Biochemist: The target is FAD assembly factor SdhE from Dyella solisilvae: MEVLRTRLRALFKGVDSGDAQAIEERRTPVLQEILLWEFGDDFRQDAQFAPMVDALDKMLDANEGFREHFSLLVRKLTQK

The starting nanobody, numbered sequentially along its chain, is: EVQLVESGGGLVQTGDSLRLSCAASGSDFSLFDMAWFRQAPGKQRELVARVLYNGGTEYADFAKVRFTISRDTAKQTVYLQMSSLRPEDTAVYYCAVRILFENYWGQGTQVTVSS

A model of the two together, with the target as the first chain:
């Protein structure tokens, strides 16, 4: 988990990771890092990696509750 | 909107078989791990079986012989085939999908096994 937190903090260097716009601007790389943590770094080469990122992105576009879940998750993981 | 709807529960006799279904909507859930859990009165919710995004399966020890999880990707449906049912299998059975470290749950379907 600390490796994931370090990687996410790096994506938010110089900005407030609690800011909704900052989170939206970094949505894709944040999703990718979470999936690589969950399934391992080799998952980047898995045929399901890109489709899974796309599915999560579409869910975030379509569902306010899921966007709130994502925002809370980012804030929790980037807190010191 | 993520929605999971369980069906197929009911009252059956010891030794019967029963197939539970979980219809999923709101995304392509074949890309995610899905699971069946159960909760008997006064007990904690426990894993029964899981089907992984890559097609693998996992079972609780009590389920390994008698239960089979499967997925129909075309129908966005996950099944739990239960055989040789016993009174101790009586519980509410829940479907779940794991997304971004959290489980999303259906409403549950009651299975009651009489002696």
């Amino acid at each position: 988990m600390e490796v994931l937190r370090t990687r996410l903090r790096a994506l938010f260097k110089g900005v407030d990771s609690g800011d909704a716009q900052a989170i939206e601007e970094r949505r894709t790389p944040v999703l990718q890092e979470i999936l690589l943590w969950e399934f391992g770094d080799d998952f980047r080469q898995d045929a399901q990696f890109a489709p899974m990122v796309d599915a999560l992105d579409k869910m975030l576009d379509a569902n306010e509750g899921f966007r709130e879940h994502f925002s809370l998750l980012v804030r929790k993981l980037t807190q010191k | 909107e993520v929605q999971l709807v369980e069906s197929g529960g009911g009252l059956v006799q010891t030794g019967d078989s029963l197939r539970l279904s979980c219809a999923a909507s709101g995304s392509d859930f074949s890309l995610f791990d899905m699971a069946w859990f159960r909760q008997a009165p006064g007990k904690q919710r426990e894993l029964v079986a899981r089907v992984l995004y890559n097609g693998g399966t996992e079972y609780a020890d009590f389920a390994k012989v008698r239960f089979t999880i499967s997925r129909d990707t075309a129908k966005q449906t996950v099944y739990l085939q239960m055989s040789s049912l016993r009174p101790e299998d009586t519980a509410v059975y829940y479907c779940a999908v794991r997304i971004l470290f959290e489980n999303y749950w259906g409403q549950g379907t009651q299975v009651t096994v009489s002696s």

Structural biologist: All structures and outcomes here come from computation, not from experimental measurement.

Biochemist: What does L100I+Y104N do in the binder's CDR3?

Structural biologist: The predicted effect is negative. In the starting design, Leu100 rests against the target's Leu31, Ile34, Leu56 and Phe66, while Tyr104 lies on Phe66 and hydrogen-bonds to His69. Moving leucine's branch point and removing the aromatic ring could each spoil the fit, but the candidate has no reliable pose to show how.

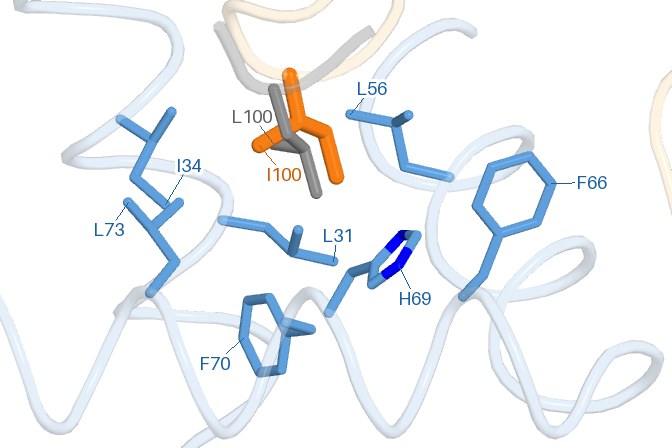
L100I near the target's Leu31, Ile34, Leu56 and Phe66, with the old side chain gray, the new one orange and target residues blue. The close-ups each come from a single predicted structure, whose polar contacts are dashed; the text goes by what most predictions agree on, which may be fewer bonds.

Biochemist: And L100E+E102Q, in the same loop?

Structural biologist: Predicted binding is greatly reduced. Binder Glu102 originally touches the target's His69, but the new contacts are again uncertain. Burying a charge in Leu100's oily surroundings is a plausible cost, though the swaps aren't separated here.

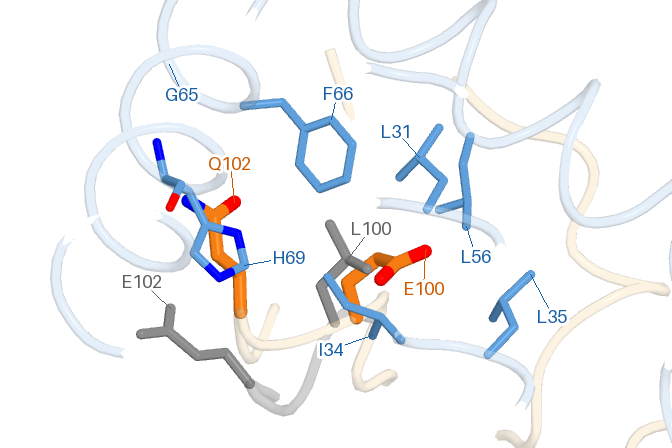
L100E+E102Q laid onto the earlier design's pose, near target Ile34, Leu56, Phe66 and His69.

Biochemist: What about I99S alone?

Structural biologist: It is predicted to be very harmful. Ile99 in CDR3 covers the target's Met59 and Phe66, and with serine no dependable pose emerges. A small polar side chain probably cannot cover that hydrophobic patch. The start remains the working design.

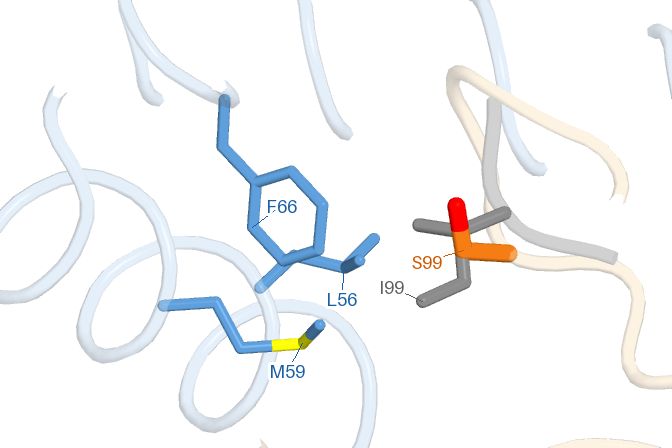
I99S beside target Leu56, Met59 and Phe66.

Biochemist: How does L31H+D33V in CDR1 fare?

Structural biologist: It is expected to enhance affinity, and it becomes the working design. Binder Leu31 leans on the target's Pro51, whereas histidine hydrogen-bonds to Gln48 and touches Met52. Asp33 has no stable partner, but valine reaches target Phe39. Nearby contacts shift, with Leu100 trading target Leu31 for Phe70. The new hydrogen bond could help, as could removing a charge near an aromatic ring, so neither swap gets sole credit.

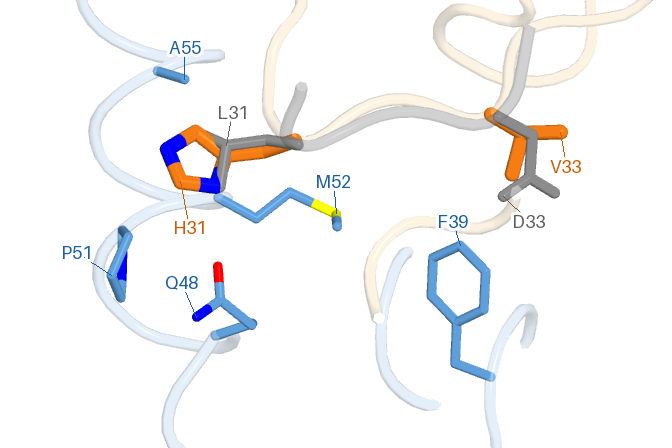
L31H+D33V with target Phe39, Gln48, Pro51 and Met52.

Biochemist: What happens with M34F, also in CDR1?

Structural biologist: Predicted binding is essentially unchanged. Neither side chain makes lasting contact with the target, which probably explains the indifference. Met34 stays.

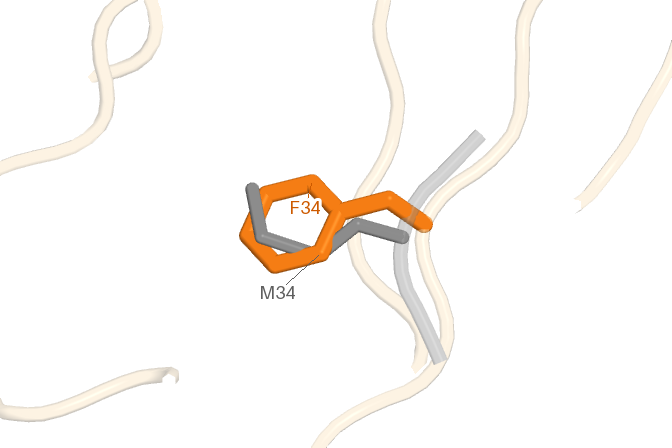
M34F, with no target residue close enough to be drawn.

Biochemist: And S27P+Y53D, across CDR1 and CDR2?

Structural biologist: The pair is expected to reduce affinity. Proline sits against the target's Met59, which Ser27 only grazes. However, binder Tyr53 spans Phe39, Phe43, Gln48 and Met52, and aspartate keeps only Phe39. The salt bridge from binder Arg98 to target Glu38 also goes. I suspect the loss of the broad ring, though proline may contribute.

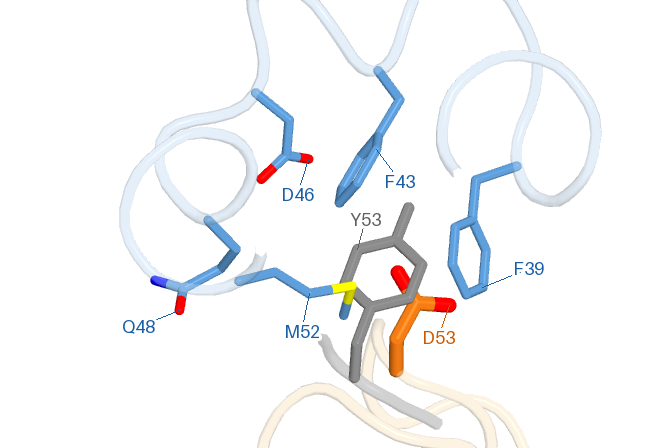
Y53D with target Phe39, Phe43, Gln48 and Met52.

Biochemist: What comes of Y53V+L100Y?

Structural biologist: Its predicted effect is negative. Valine keeps the target's Gln48 and Met52 but misses Phe39 and Phe43. Tyr100 reaches target Leu31 and Leu73, yet the hydrogen bonds that Leu100's backbone and Tyr104 make to His69 disappear, although binder Glu102 gains one. Too little bulk at one site or too much at the other could be responsible.

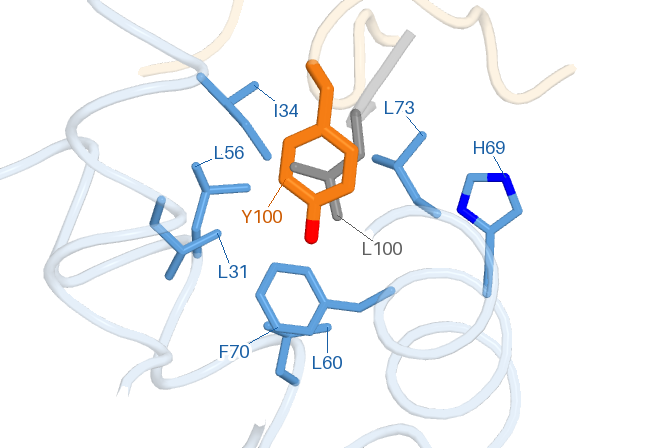
L100Y among target Leu31, Ile34, Leu56, His69, Phe70 and Leu73.

Biochemist: How about F101L in CDR3?

Structural biologist: That swap is predicted to be helpful, and it joins the working design. Leucine keeps phenylalanine's contacts with the target's Ile34, Trp37, Glu38 and Leu73, giving up Leu4. Binder Tyr104 now also packs against His69, while Leu100's backbone hydrogen bond is lost. The smaller, more flexible side chain may settle better between these helical residues.

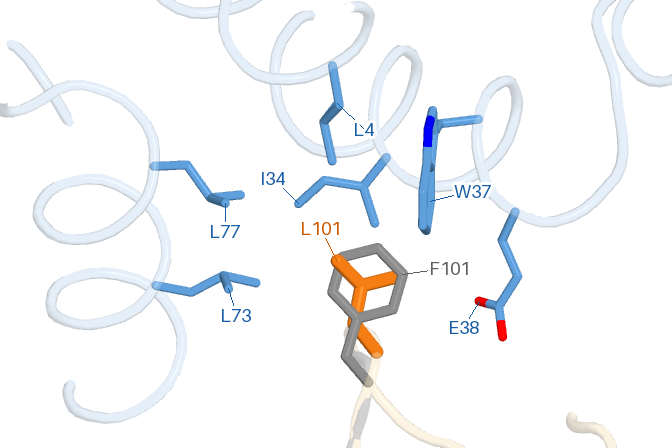
F101L with target Leu4, Ile34, Trp37, Glu38 and Leu73.

Biochemist: What does E102Q do by itself?

Structural biologist: It is predicted to be harmless, with no real gain, so Glu102 stays. Glutamine keeps the contact with target His69 and adds a hydrogen bond. The charge seems dispensable, which points toward L100E as the problem in the earlier pair, albeit in a different background.

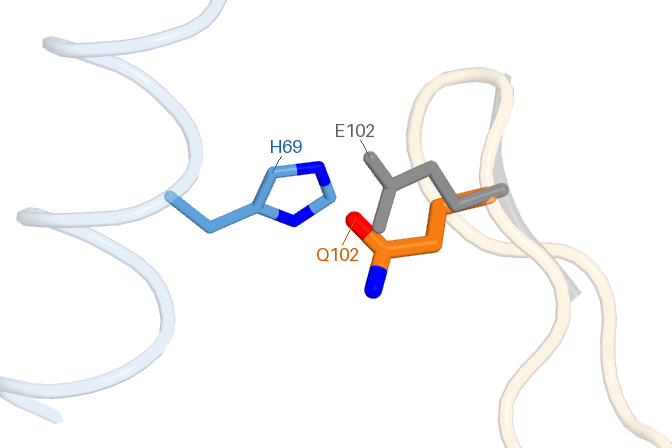
E102Q beside target His69.

Biochemist: And H31L+G56N?

Structural biologist: Predicted binding stays about level, and neither swap is kept. By now binder His31 only brushes the target, while leucine rests on Gln48, Pro51 and Met52. Position 56 in CDR2 has no persistent contact either way. This hints that histidine is not essential to the earlier gain.

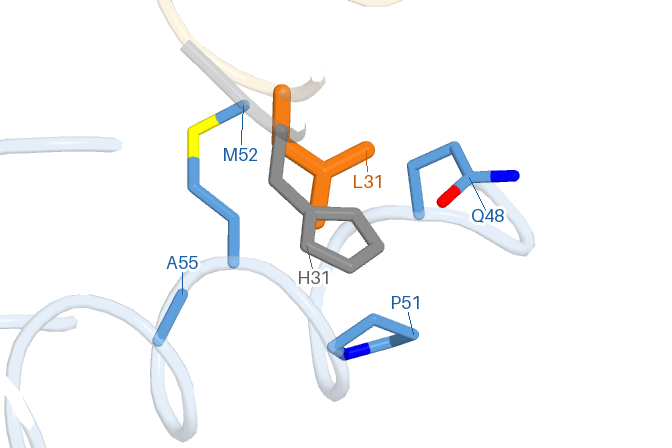
H31L near target Gln48, Pro51, Met52 and Ala55.

Biochemist: What does F32Y give in CDR1?

Structural biologist: It is expected to reduce affinity. Both rings lie on the target's Ala55, Leu56 and Met59, but the neighboring binder Phe29 loses Met59. The added hydroxyl may be awkward to accommodate on this nonpolar stretch of helix.

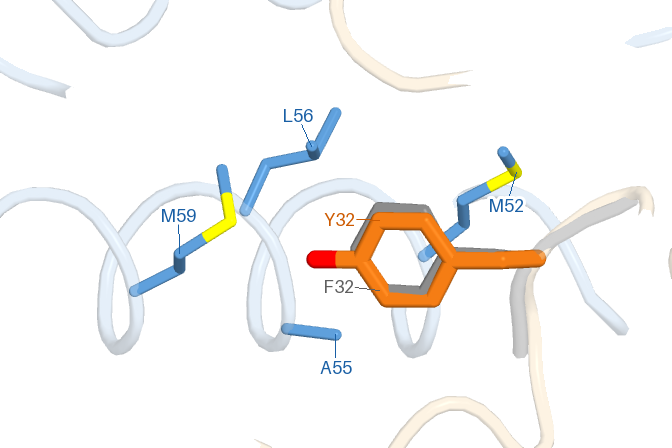
F32Y against target Ala55, Leu56 and Met59.

Biochemist: What about Y53D+L101M?

Structural biologist: The predicted effect is strongly negative. Of Tyr53's target partners, aspartate holds only Met52. Methionine stretches to the target's Met1 and Leu4 but leaves Glu38. Both candidates carrying Asp53 fare poorly, suggesting that the ring matters, although methionine's share is unknown.

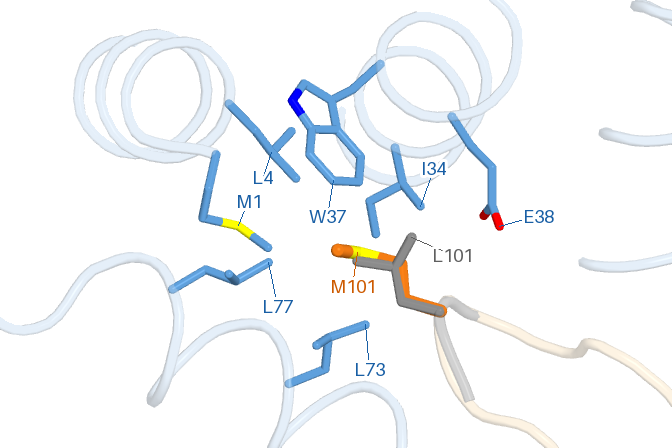
L101M with target Met1, Leu4, Ile34, Trp37, Glu38 and Leu73.

Biochemist: How does F32I+L101F compare?

Structural biologist: Predicted binding is sharply reduced. Ile32 keeps the target's Leu56 and Met59 but loses Ala55, and Phe101 regains Leu4. Binder Leu100 comes off Leu56, and Tyr104 no longer packs against His69. Undoing the helpful leucine swap probably accounts for some of this, leaving isoleucine's part unclear.

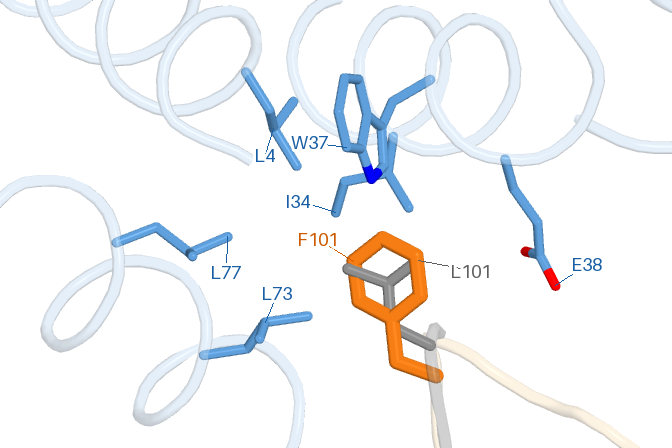
L101F with target Leu4, Ile34, Trp37, Glu38 and Leu73.

Biochemist: And F29Y+V33N in CDR1?

Structural biologist: Predicted binding is improved, making this the working design. Tyr29 rests on the target's Met59 just as phenylalanine does, and binder Ser27 regains that same partner. Asn33 only skims target Phe39, which valine packs against. These small shifts don't really explain the gain. Since valine and asparagine both appear in improved candidates, being uncharged may matter more at position 33 than being hydrophobic.

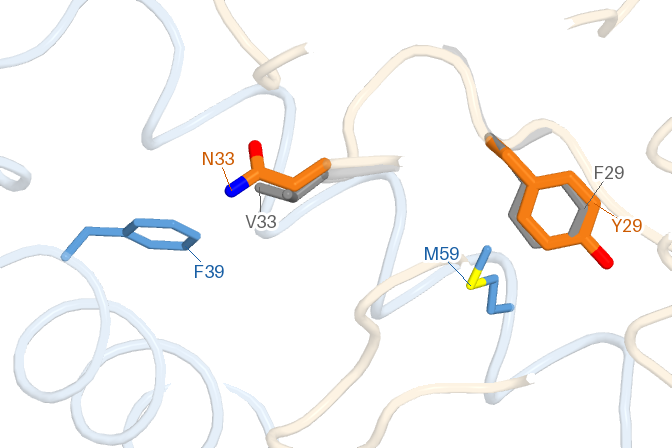
F29Y+V33N with target Phe39 and Met59.

Biochemist: What does L101F do on its own here?

Structural biologist: It is predicted to be very harmful. Phenylalanine keeps all of leucine's target partners and adds Leu4, so the contacts alone don't account for the drop. Still, swaps in both directions favor leucine, which suggests that shape counts for more than reach.

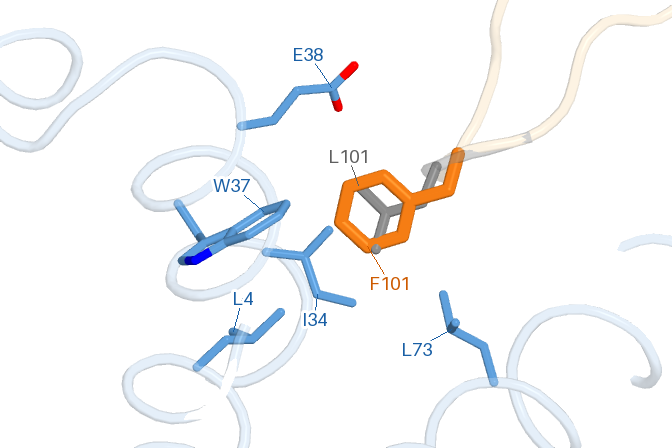
L101F beside target Leu4, Ile34, Trp37, Glu38 and Leu73.

Biochemist: What happens with F32G?

Structural biologist: The predicted effect is negative. Phe32 here covers the target's Met52, Ala55, Leu56 and Met59, whereas glycine hardly meets the surface. CDR1 rearranges: Tyr29 moves from Met59 to target Leu35 and Met52, and binder Asp28 forms a salt bridge with target Lys58. Those gains apparently cannot replace the ring.

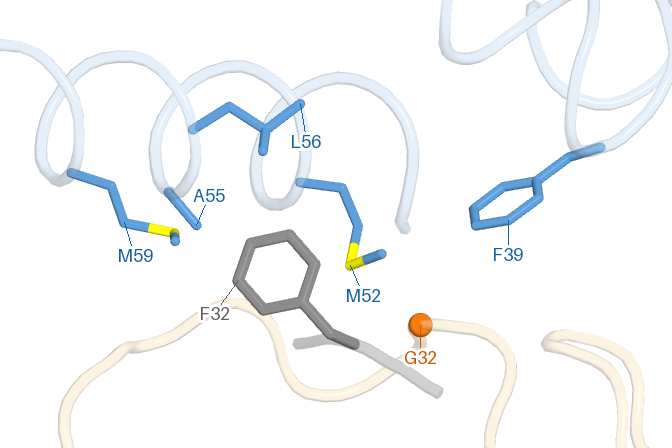
F32G near target Phe39, Met52, Ala55, Leu56 and Met59.

Biochemist: And L100W?

Structural biologist: It is expected to reduce affinity. Tryptophan keeps the target's Leu56 but exchanges Ile34 and Phe70 for Leu60, Phe66, His69 and Leu73. Its binder neighbors suffer, as Ile99 loses Phe66 and Leu101 loses Trp37 and Leu73. The large ring seems to crowd them out.

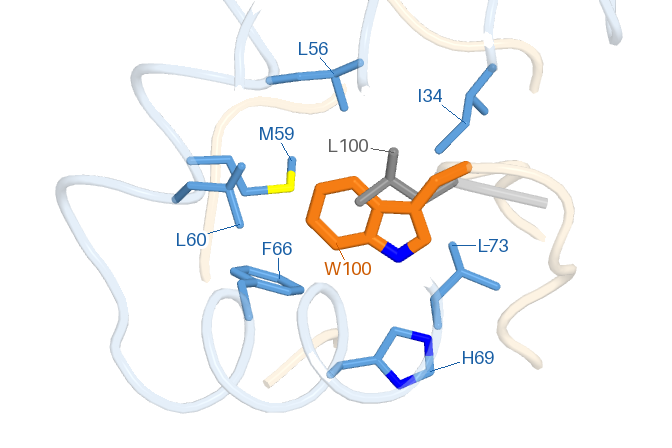
L100W among target Ile34, Leu56, Leu60, Phe66, His69 and Leu73.

Biochemist: What about L100I+Y104E?

Structural biologist: Predicted binding is greatly reduced. Isoleucine keeps the target's Leu56 and Phe70 but trades Ile34 for Leu31. Glu104 scarcely reaches Phe66 and loses tyrosine's packing and hydrogen bond with His69. That loss looks costly, but both candidates replacing Tyr104 also carry Ile100, so the effects can't be disentangled.

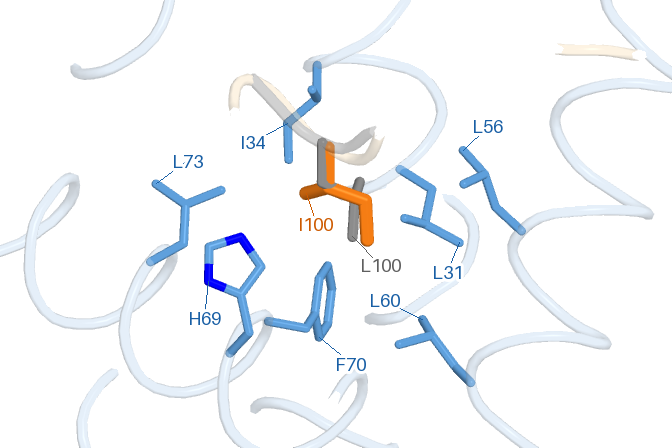
L100I among target Leu31, Ile34, Leu56 and Phe70.

Biochemist: Which design comes out best overall?

Structural biologist: The one carrying F29Y+L31H+D33N+F101L relative to the start. Its interface is modelled with confidence, and its predicted binding is greatly improved: EVQLVESGGGLVQTGDSLRLSCAASGSDYSHFNMAWFRQAPGKQRELVARVLYNGGTEYADFAKVRFTISRDTAKQTVYLQMSSLRPEDTAVYYCAVRILLENYWGQGTQVTVSS

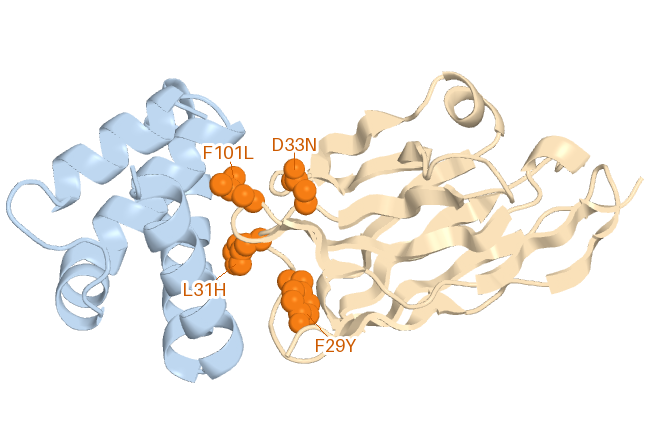
The whole final complex, with the target pale blue, the binder pale orange and side chains that differ from the start as orange spheres.

Biochemist: So what does this target want from a binder?

Structural biologist: The predictions favor well-fitted hydrophobic side chains against its helices. In CDR3, that means Ile99 on the target's Met59 and Phe66, Leu100 on Ile34, Leu56 and Phe70, and Leu101 on Ile34, Trp37, Glu38 and Leu73. Binder Phe32 should cover the helix from Met52 to Met59.

With less direct evidence, they favor Tyr53 over the target's Phe39 and Phe43, Tyr104 at Phe66 and His69, Tyr29 on Met59, and an uncharged residue at binder position 33. Arg98 supplies a salt bridge to target Glu38, though it is never swapped. Binder positions 31, 34, 56 and 102 seem more forgiving.

The predictions argue against shrinking Ile99, removing Phe32's ring or adding a hydroxyl to it, and putting bulky aromatics at 100 or 101. Acidic residues at 53, 100 and 104 also look unwise, though each appears only alongside another swap. On this surface, a side chain that fits among its neighbors tends to be favored over one that simply touches more of the target.